The target is a DUF3791 domain-containing protein from Lentisphaerota.

Target sequence: MEKKTESEEKLLFTSFCIEEYKAQHGLTGEDVVKLFEKYGVTDYLMAGFDVLHTLGRKMILADIDKFIETRRRKK

Starting minibinder: SKEDKKIIKRDIKRAKDHLARAIKERKQAKKEIKENKGDPKKFEKAKLIFKLLTILIKILEEALKEGTLAALAFALDRAAIIELLVKLAAR

Predicted complex (target, then binder):
Amino acid sequence: MEKKTESEEKLLFTSFCIEEYKAQHGLTGEDVVKLFEKYGVTDYLMAGFDVLHTLGRKMILADIDKFIETRRRKK
Amino acid sequence: SKEDKKIIKRDIKRAKDHLARAIKERKQAKKEIKENKGDPKKFEKAKLIFKLLTILIKILEEALKEGTLAALAFALDRAAIIELLVKLAAR
Repeated sequence: MEKKTESEEKLLFTSFCIEEYKAQHGLTGEDVVKLFEKYGVTDYLMAGFDVLHTLGRKMILADIDKFIETRRRKK
Repeated sequence: SKEDKKIIKRDIKRAKDHLARAIKERKQAKKEIKENKGDPKKFEKAKLIFKLLTILIKILEEALKEGTLAALAFALDRAAIIELLVKLAAR
């Protein structure tokens, strides 16, 4: 079995979050990708990997929703 | 149905476009692997991009072979996600 690099693990985690968010919200992958890029969610997930990947599915998805909501309110 | 045939036709064209781009980008990544053997950061980056694009190409090829509405929709959905991952890997 080939060892995964840290960069690869972070990308897999980001992909997991996109898939779960997509399923929870009934969105397409394209919609989620656009949303995450708009609010910087992918950068957040990549930077926060060490802590965030230890959370359960429900907690990660709630954290992402809060992250987006906080940024939507700032004007 | 007629509506389904229209969607399948559209999605085949989209999948072929994604496939053509992915093949071209993987060829470029293969070049960068060879050219950057002396630069560990660029070498590992190119290898990761090559791996991601190989997965995408396989997904798109399988969907085009099957040709159903469901298979094409799945592949196009995965294409959006994997193309984002390639962008992130390139940074």

All structures and effects on binding described here were predicted by computer, not measured at the bench.

The first design combined E44M, K51I and D77N. The binder's Glu44 had no steady contact, Lys51 formed a salt bridge with target Glu8, and Asp77 paired with target Lys22 and hydrogen-bonded to the backbone of Gly29, close to the like-charged Glu19. As a result of these mutations, predicted affinity fell sharply. The binder could not be placed reliably on the target. Removing the charges behind those salt bridges may have been responsible, but no one mutation could be blamed.

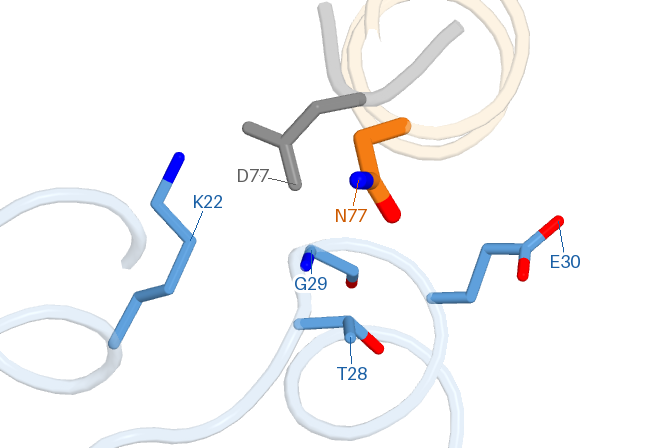
D77N beside target Lys22, Thr28, Gly29 and Glu30, with the old side chain in gray, the new one in orange and target residues in blue. In every panel, a dashed line is a polar contact in that particular model; a bond that most other predictions lack is treated as absent in the text.

The next design made R14K, D77S and L85T in the starting binder. Arg14 grazed target Glu30, Asp77 held target Lys22 and Gly29, and Leu85 rested against target Leu11 and Ser15. In our computational screen, the combination was predicted to weaken binding. Lys14 formed a salt bridge with Glu30 and Thr85 hydrogen-bonded to Ser15, but Ser77 kept only its backbone bond, and binder positions 48 and 85 both lost touch with Leu11. The new polar contacts apparently did not repay the lost charge pairing and hydrophobic packing.

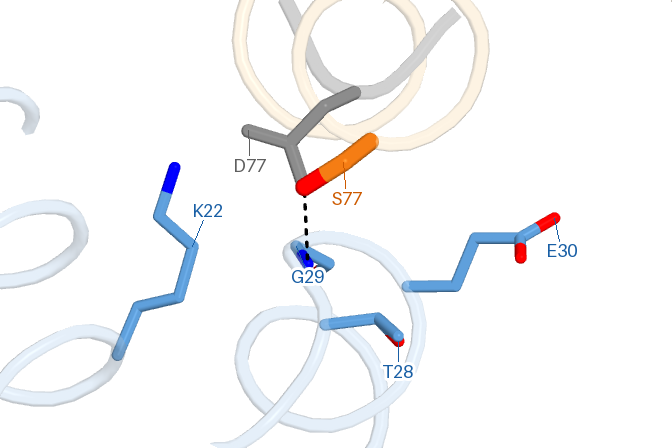
D77S with target Lys22, Thr28, Gly29 and Glu30.

A80I, I81E and R91Y came next. The binder's Ala80 lay against target Glu30, Ile81 against target Ile18 and Gly29, and the terminal Arg91 paired with target Asp43. In this variant, the modelled interaction was weakened, so the starting binder remained the current lead. Ile80 additionally reached target Val33, while Tyr91 only brushed Asp43. Glu81 paired with target Lys22 but left Ile18 and sat near target Glu19. Trading hydrophobic packing for a charge beside another acid was one plausible cost.

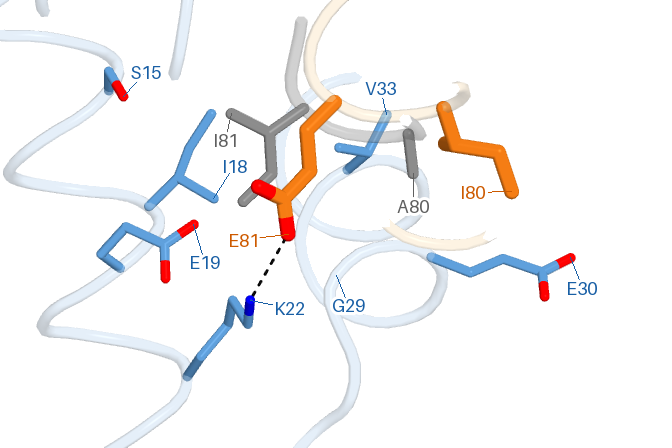
I81E and A80I with target Ile18, Glu19, Lys22, Gly29, Glu30 and Val33.

R91Q was then tested alone, replacing the arginine that formed a salt bridge with target Asp43. Predicted affinity after R91Q stood above that of the starting binder, and this design became the current lead. Gln91 made only glancing contact with Asp43, so the contacts did not explain the gain. Salt bridges at flexible, exposed chain ends often contribute little, which may be why this one was expendable.

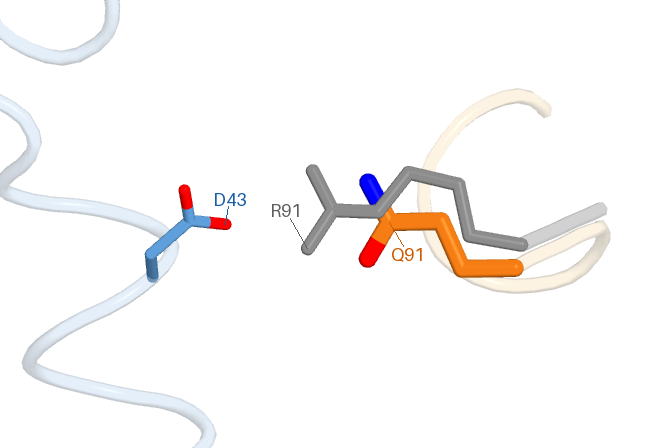
R91Q with target Asp43.

D77Q, A80Y and L84W all changed the binder's third helix. Asp77 engaged target Lys22 and Gly29, Ala80 met target Glu30, and Leu84 nestled among target Val33, Glu37 and Thr42. With these mutations, predicted affinity dropped steeply. No trustworthy arrangement of the complex emerged. The aromatic rings may have been too bulky for a closely fitted helix face, although the loss of the charge at position 77 could also have accounted for the result.

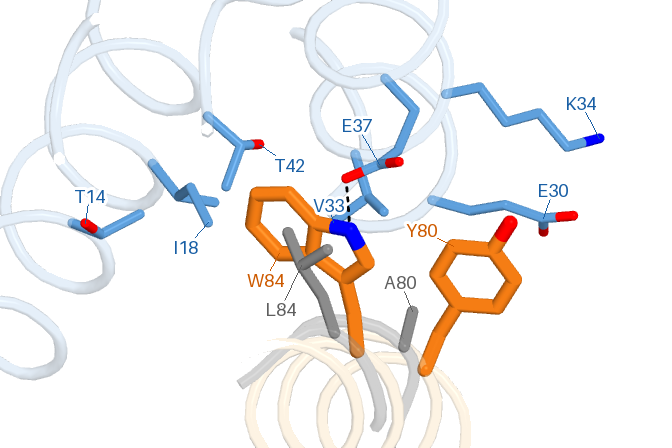
L84W and A80Y with target Glu30, Val33, Glu37 and Thr42.

Another design introduced D17A, I55K and E61K, at binder positions with no steady target contact. The screen predicted stronger binding, and all three were carried into the current lead. The new residues made no lasting contacts either. Together they made the binder more positive, which might have suited the acidic residues on this face of the target, but an effect on the binder's own fold was also possible.

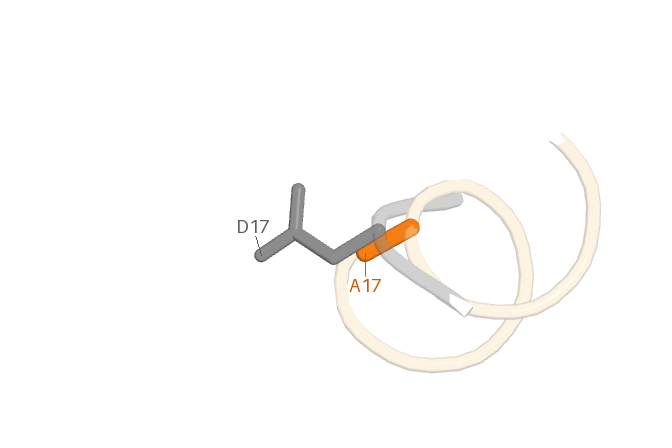
D17A, with no target residue close enough to be drawn.

K5E, A70K and Q91K followed. The binder's Lys5 and Ala70 had no steady partners, and Gln91 brushed target Asp43. In this variant, the predicted interaction was essentially preserved, and the current lead stayed in place. Lys91 restored a salt bridge with Asp43, while Glu5 and Lys70 remained out of contact. This again suggested that pairing with Asp43 was worth little, unless the accompanying mutations masked a benefit.

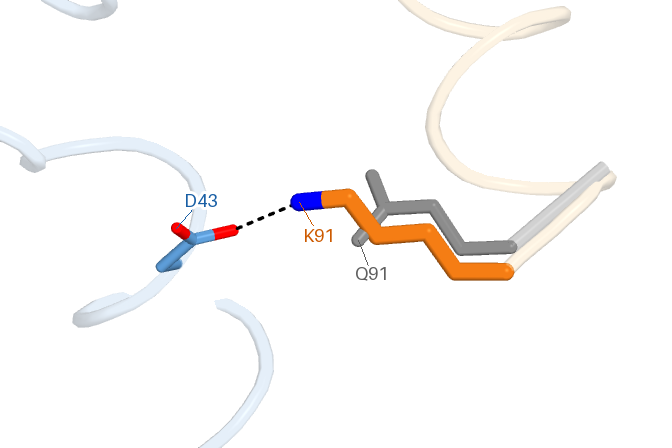
Q91K with target Asp43.

D11N and L52P were made together. The binder's Asp11 had no steady contact, and its Leu52 only skimmed target Leu11. Computed affinity afterwards exceeded that of the current lead, so both mutations were kept. Neither new residue held the target, but contacts shifted elsewhere: binder Glu44 now packed against and hydrogen-bonded to target Thr5, while Lys51 lost its salt bridge with target Glu8 and Leu85 left target Leu11. Proline tends to bend or disrupt helices and may have repositioned the second helix, though its effect could not be separated from that of D11N.

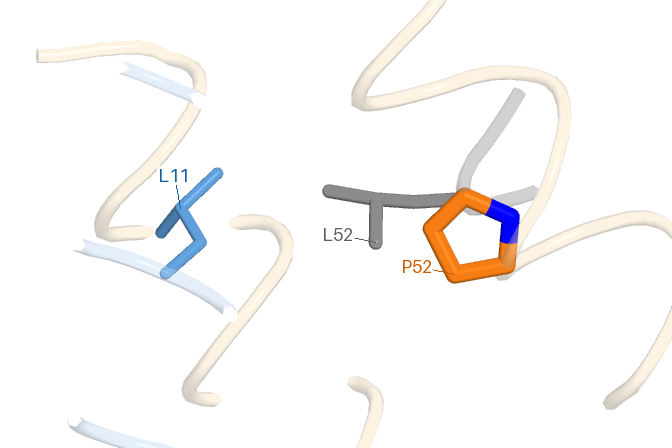
L52P with target Leu11.

D77Q was next made by itself, replacing the aspartate that paired with target Lys22 and bonded to the backbone of target Gly29. As a result, predicted affinity decreased greatly. Gln77 still hydrogen-bonded to both partners, but as a neutral residue it could not form a salt bridge. Hydrogen bonding alone therefore seemed insufficient here, in keeping with the poor showing of the designs carrying asparagine or serine.

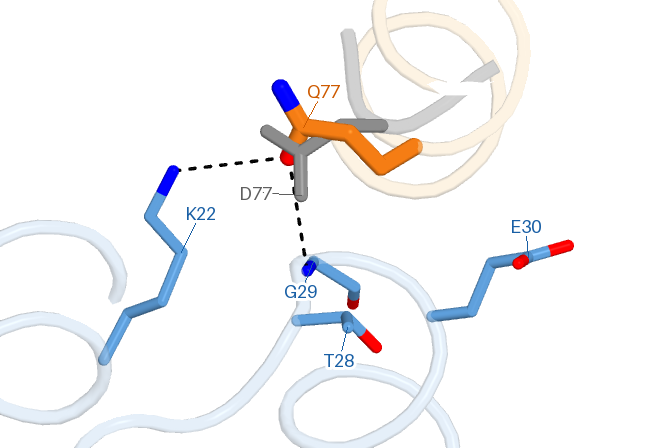
D77Q with target Lys22, Thr28, Gly29 and Glu30.

I81V, L85F and L88M reshaped the hydrophobic face of the third helix. Ile81 lay against target Ile18 and Gly29, Leu85 against target Ser15, and Leu88 against target Thr42. Our screen predicted much weaker binding. Val81 lost Gly29, Phe85 traded Ser15 for target Leu11, and Met88 additionally reached target Leu11 and Thr14. Meanwhile, binder Leu48 lost Leu11 and Glu44 let go of target Thr5. The larger side chains may have crowded the second helix away, suggesting that shape mattered as well as hydrophobicity.

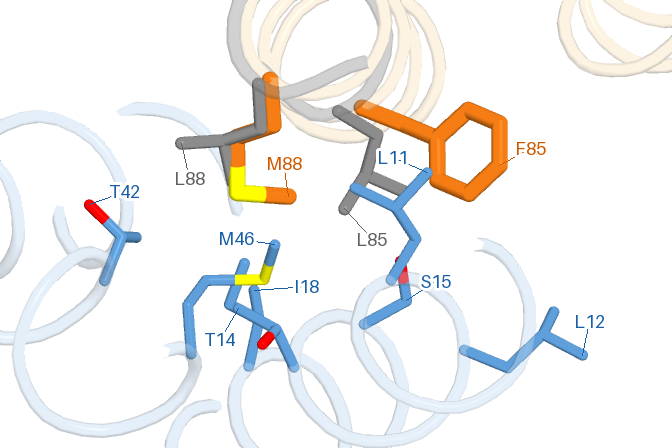
L88M and L85F with target Leu11, Thr14, Ser15 and Thr42.

The next design carried E44R, K87L and A89S. The binder's Glu44 bonded to target Thr5, Lys87 paired with target Glu37, and Ala89 grazed target Leu11. In this variant, the modelled interaction was severely weakened. Arg44 still lay against Thr5 and gained salt bridges with target Glu2 and Glu8, plus a hydrogen bond to the backbone of Lys3. Ser89 still grazed Leu11, but Leu87 retained only a faint contact with Glu37. Losing that salt bridge was a plausible cause, and new contacts near the target's possibly mobile terminus did not compensate.

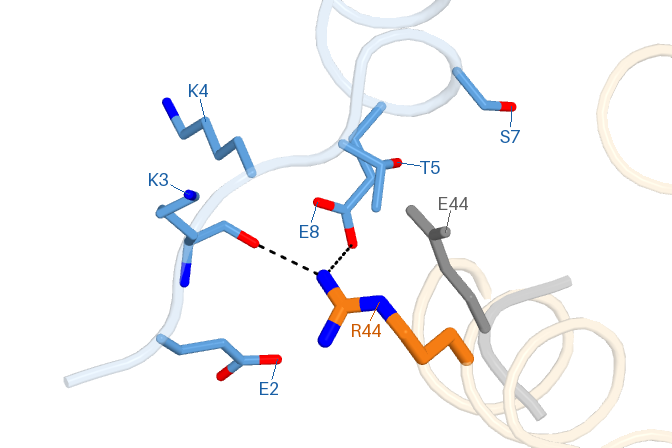
E44R with target Glu2, Lys3, Thr5 and Glu8.

F43H and I49V changed second-helix residues that had no steady hold on the target. Predicted affinity stood about level with that of the current lead, and neither was adopted. The new residues also stayed out of contact. Binder Ala80 picked up target Gly29 and Ile81 picked up target Lys22, but these additions seemed too minor to matter.

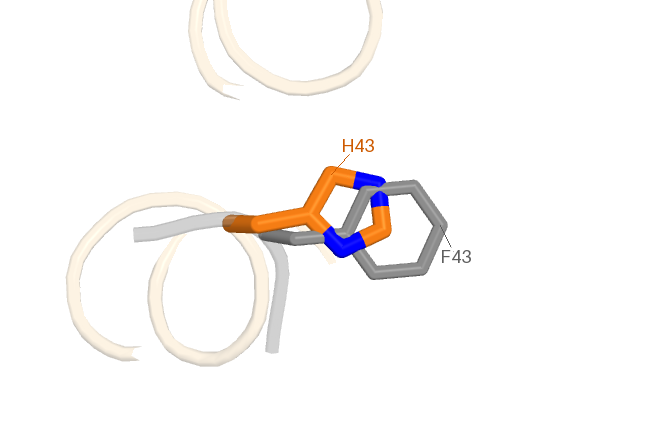
F43H, with no target residue near enough to be shown.

R14K was then tried alone. In the current lead, binder Arg14 formed a salt bridge with target Glu30. After the mutation, predicted affinity roughly held, and the arginine was retained. Lys14 only just reached Glu30, suggesting that this salt bridge was not essential, at least while a positive charge remained nearby.

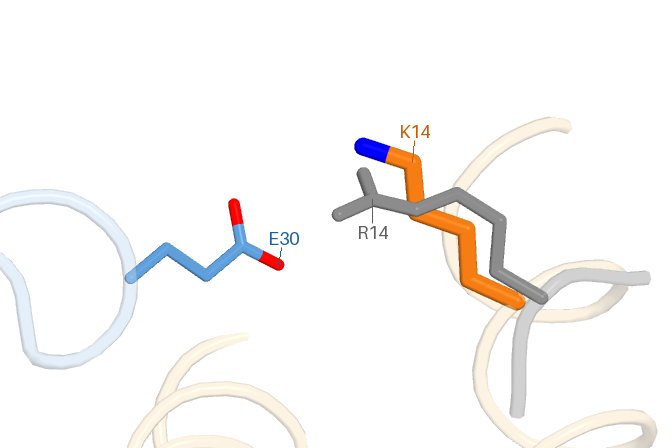
R14K with target Glu30.

R78N replaced a binder arginine that paired with target Glu19 while lying near the like-charged Lys22. In the screen, it was predicted to weaken binding greatly. Asn78, shorter and neutral, made no steady contact. The attraction to Glu19 apparently far outweighed any repulsion from Lys22. The binder's adjacent Asp77 and Arg78 thus seemed to complement an oppositely charged pair on the target helix.

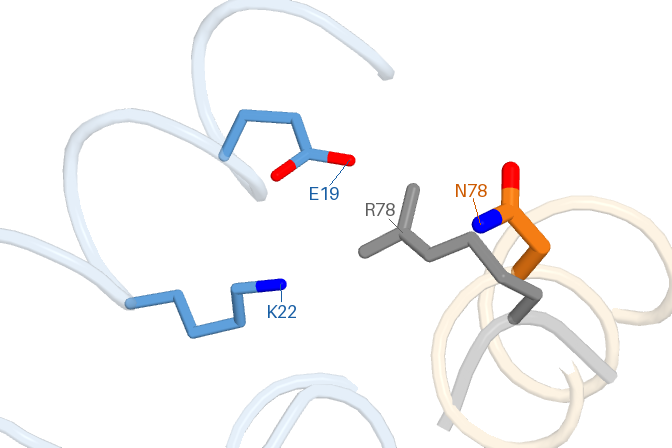
R78N with target Glu19 and Lys22.

E44Q and D77S each removed a binder acid. Glu44 packed against and bonded to target Thr5, while Asp77 held target Lys22 and Gly29. In this variant, the predicted interaction was far weaker. Gln44 kept the contacts with Thr5, and Ser77 kept the backbone bond to Gly29 but lost Lys22. Given the result for D77Q alone, the missing salt bridge was the likelier cause.

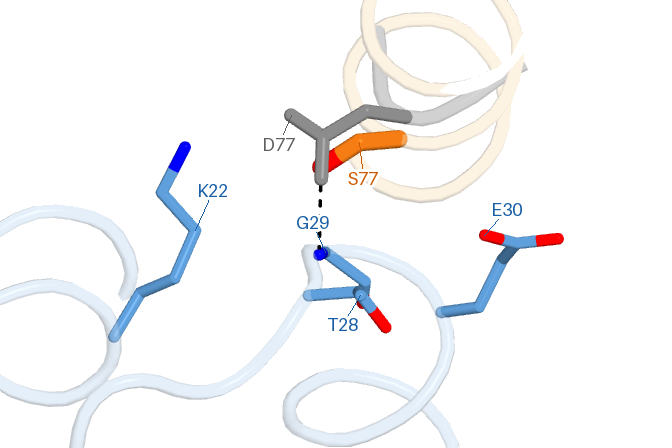
D77S with target Lys22, Thr28, Gly29 and Glu30.

L48I swapped a binder leucine for its isomer where it lay against target Ser7, Glu8 and Leu11. Computed affinity after L48I stood far below that of the current lead. Ile48 touched the same residues, so the contacts offered no explanation. Isoleucine branches closer to the backbone and is less favorable in helices, which may have disturbed the local fit.

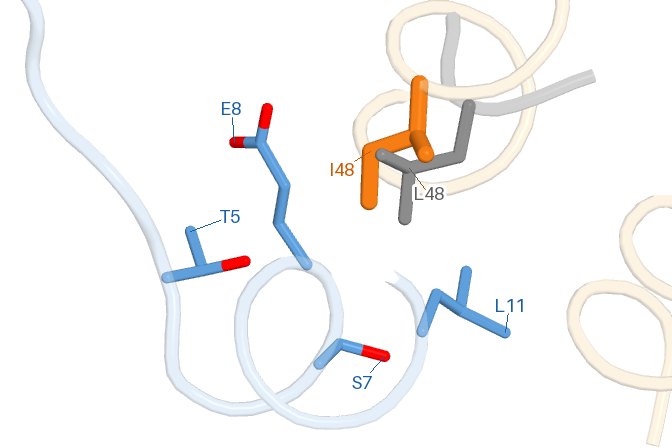
L48I with target Thr5, Ser7, Glu8 and Leu11.

E44K, K55I and L69K were combined in another design. Binder Glu44 held target Thr5, whereas Lys55 and Leu69 had no steady contacts. As a result of these mutations, predicted affinity decreased. Lys44 lost Thr5, and the other new residues did not engage the target. That lost contact may have contributed, as may the reversal of the earlier I55K mutation.

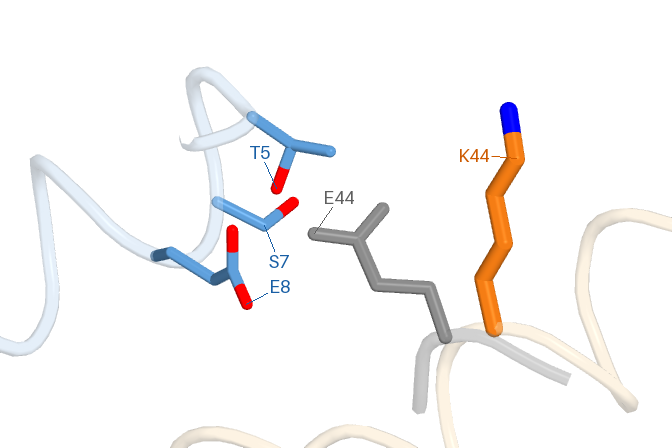
E44K with target Thr5, Ser7 and Glu8.

The best design overall carried D11N, D17A, L52P, I55K, E61K and R91Q. It was predicted to bind far better than the starting binder, with a confidently modelled interface, although none of its mutated residues made a firm contact with the target.

Final sequence: SKEDKKIIKRNIKRAKAHLARAIKERKQAKKEIKENKGDPKKFEKAKLIFKPLTKLIKILKEALKEGTLAALAFALDRAAIIELLVKLAAQ

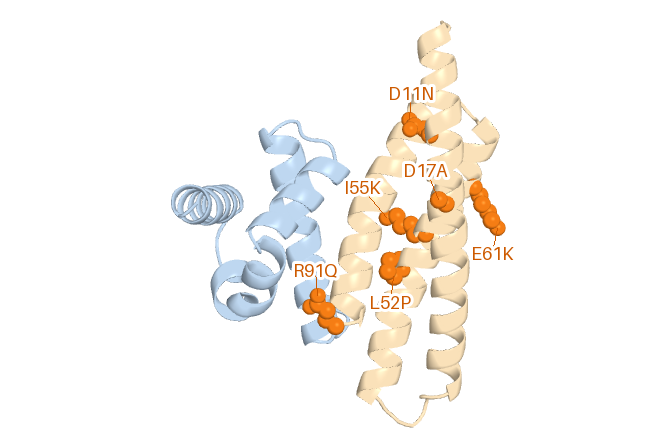
The final complex, with the target in pale blue, the binder in pale orange and side chains that differ from the start as orange spheres.

For this target, the predictions favored a third binder helix with matched charges beside a closely fitted hydrophobic face. The clearest preferences were an aspartate at 77, for target Lys22 and the Gly29 backbone, and an arginine at 78, for target Glu19. A lysine at 87 facing target Glu37 also appeared useful. Small Ala80 and aliphatic Ile81, Leu84, Leu85 and Leu88 covered the target surface that includes Ser15, Ile18, Gly29, Glu30, Val33 and Thr42, though their preferences were tested only in combinations. On the second helix, the predictions favored leucine at 48 against target Leu11 and, less certainly, a hydrogen-bonding glutamate at 44 beside target Thr5. Binder position 14 accepted arginine or lysine, and position 91 needed no salt bridge.

The predictions argued against neutralizing binder positions 77 or 78, branching near the backbone at 48 and, more tentatively, putting aromatic, polar or charged residues on the hydrophobic face. They favored keeping the central contacts intact and varying the positions around them.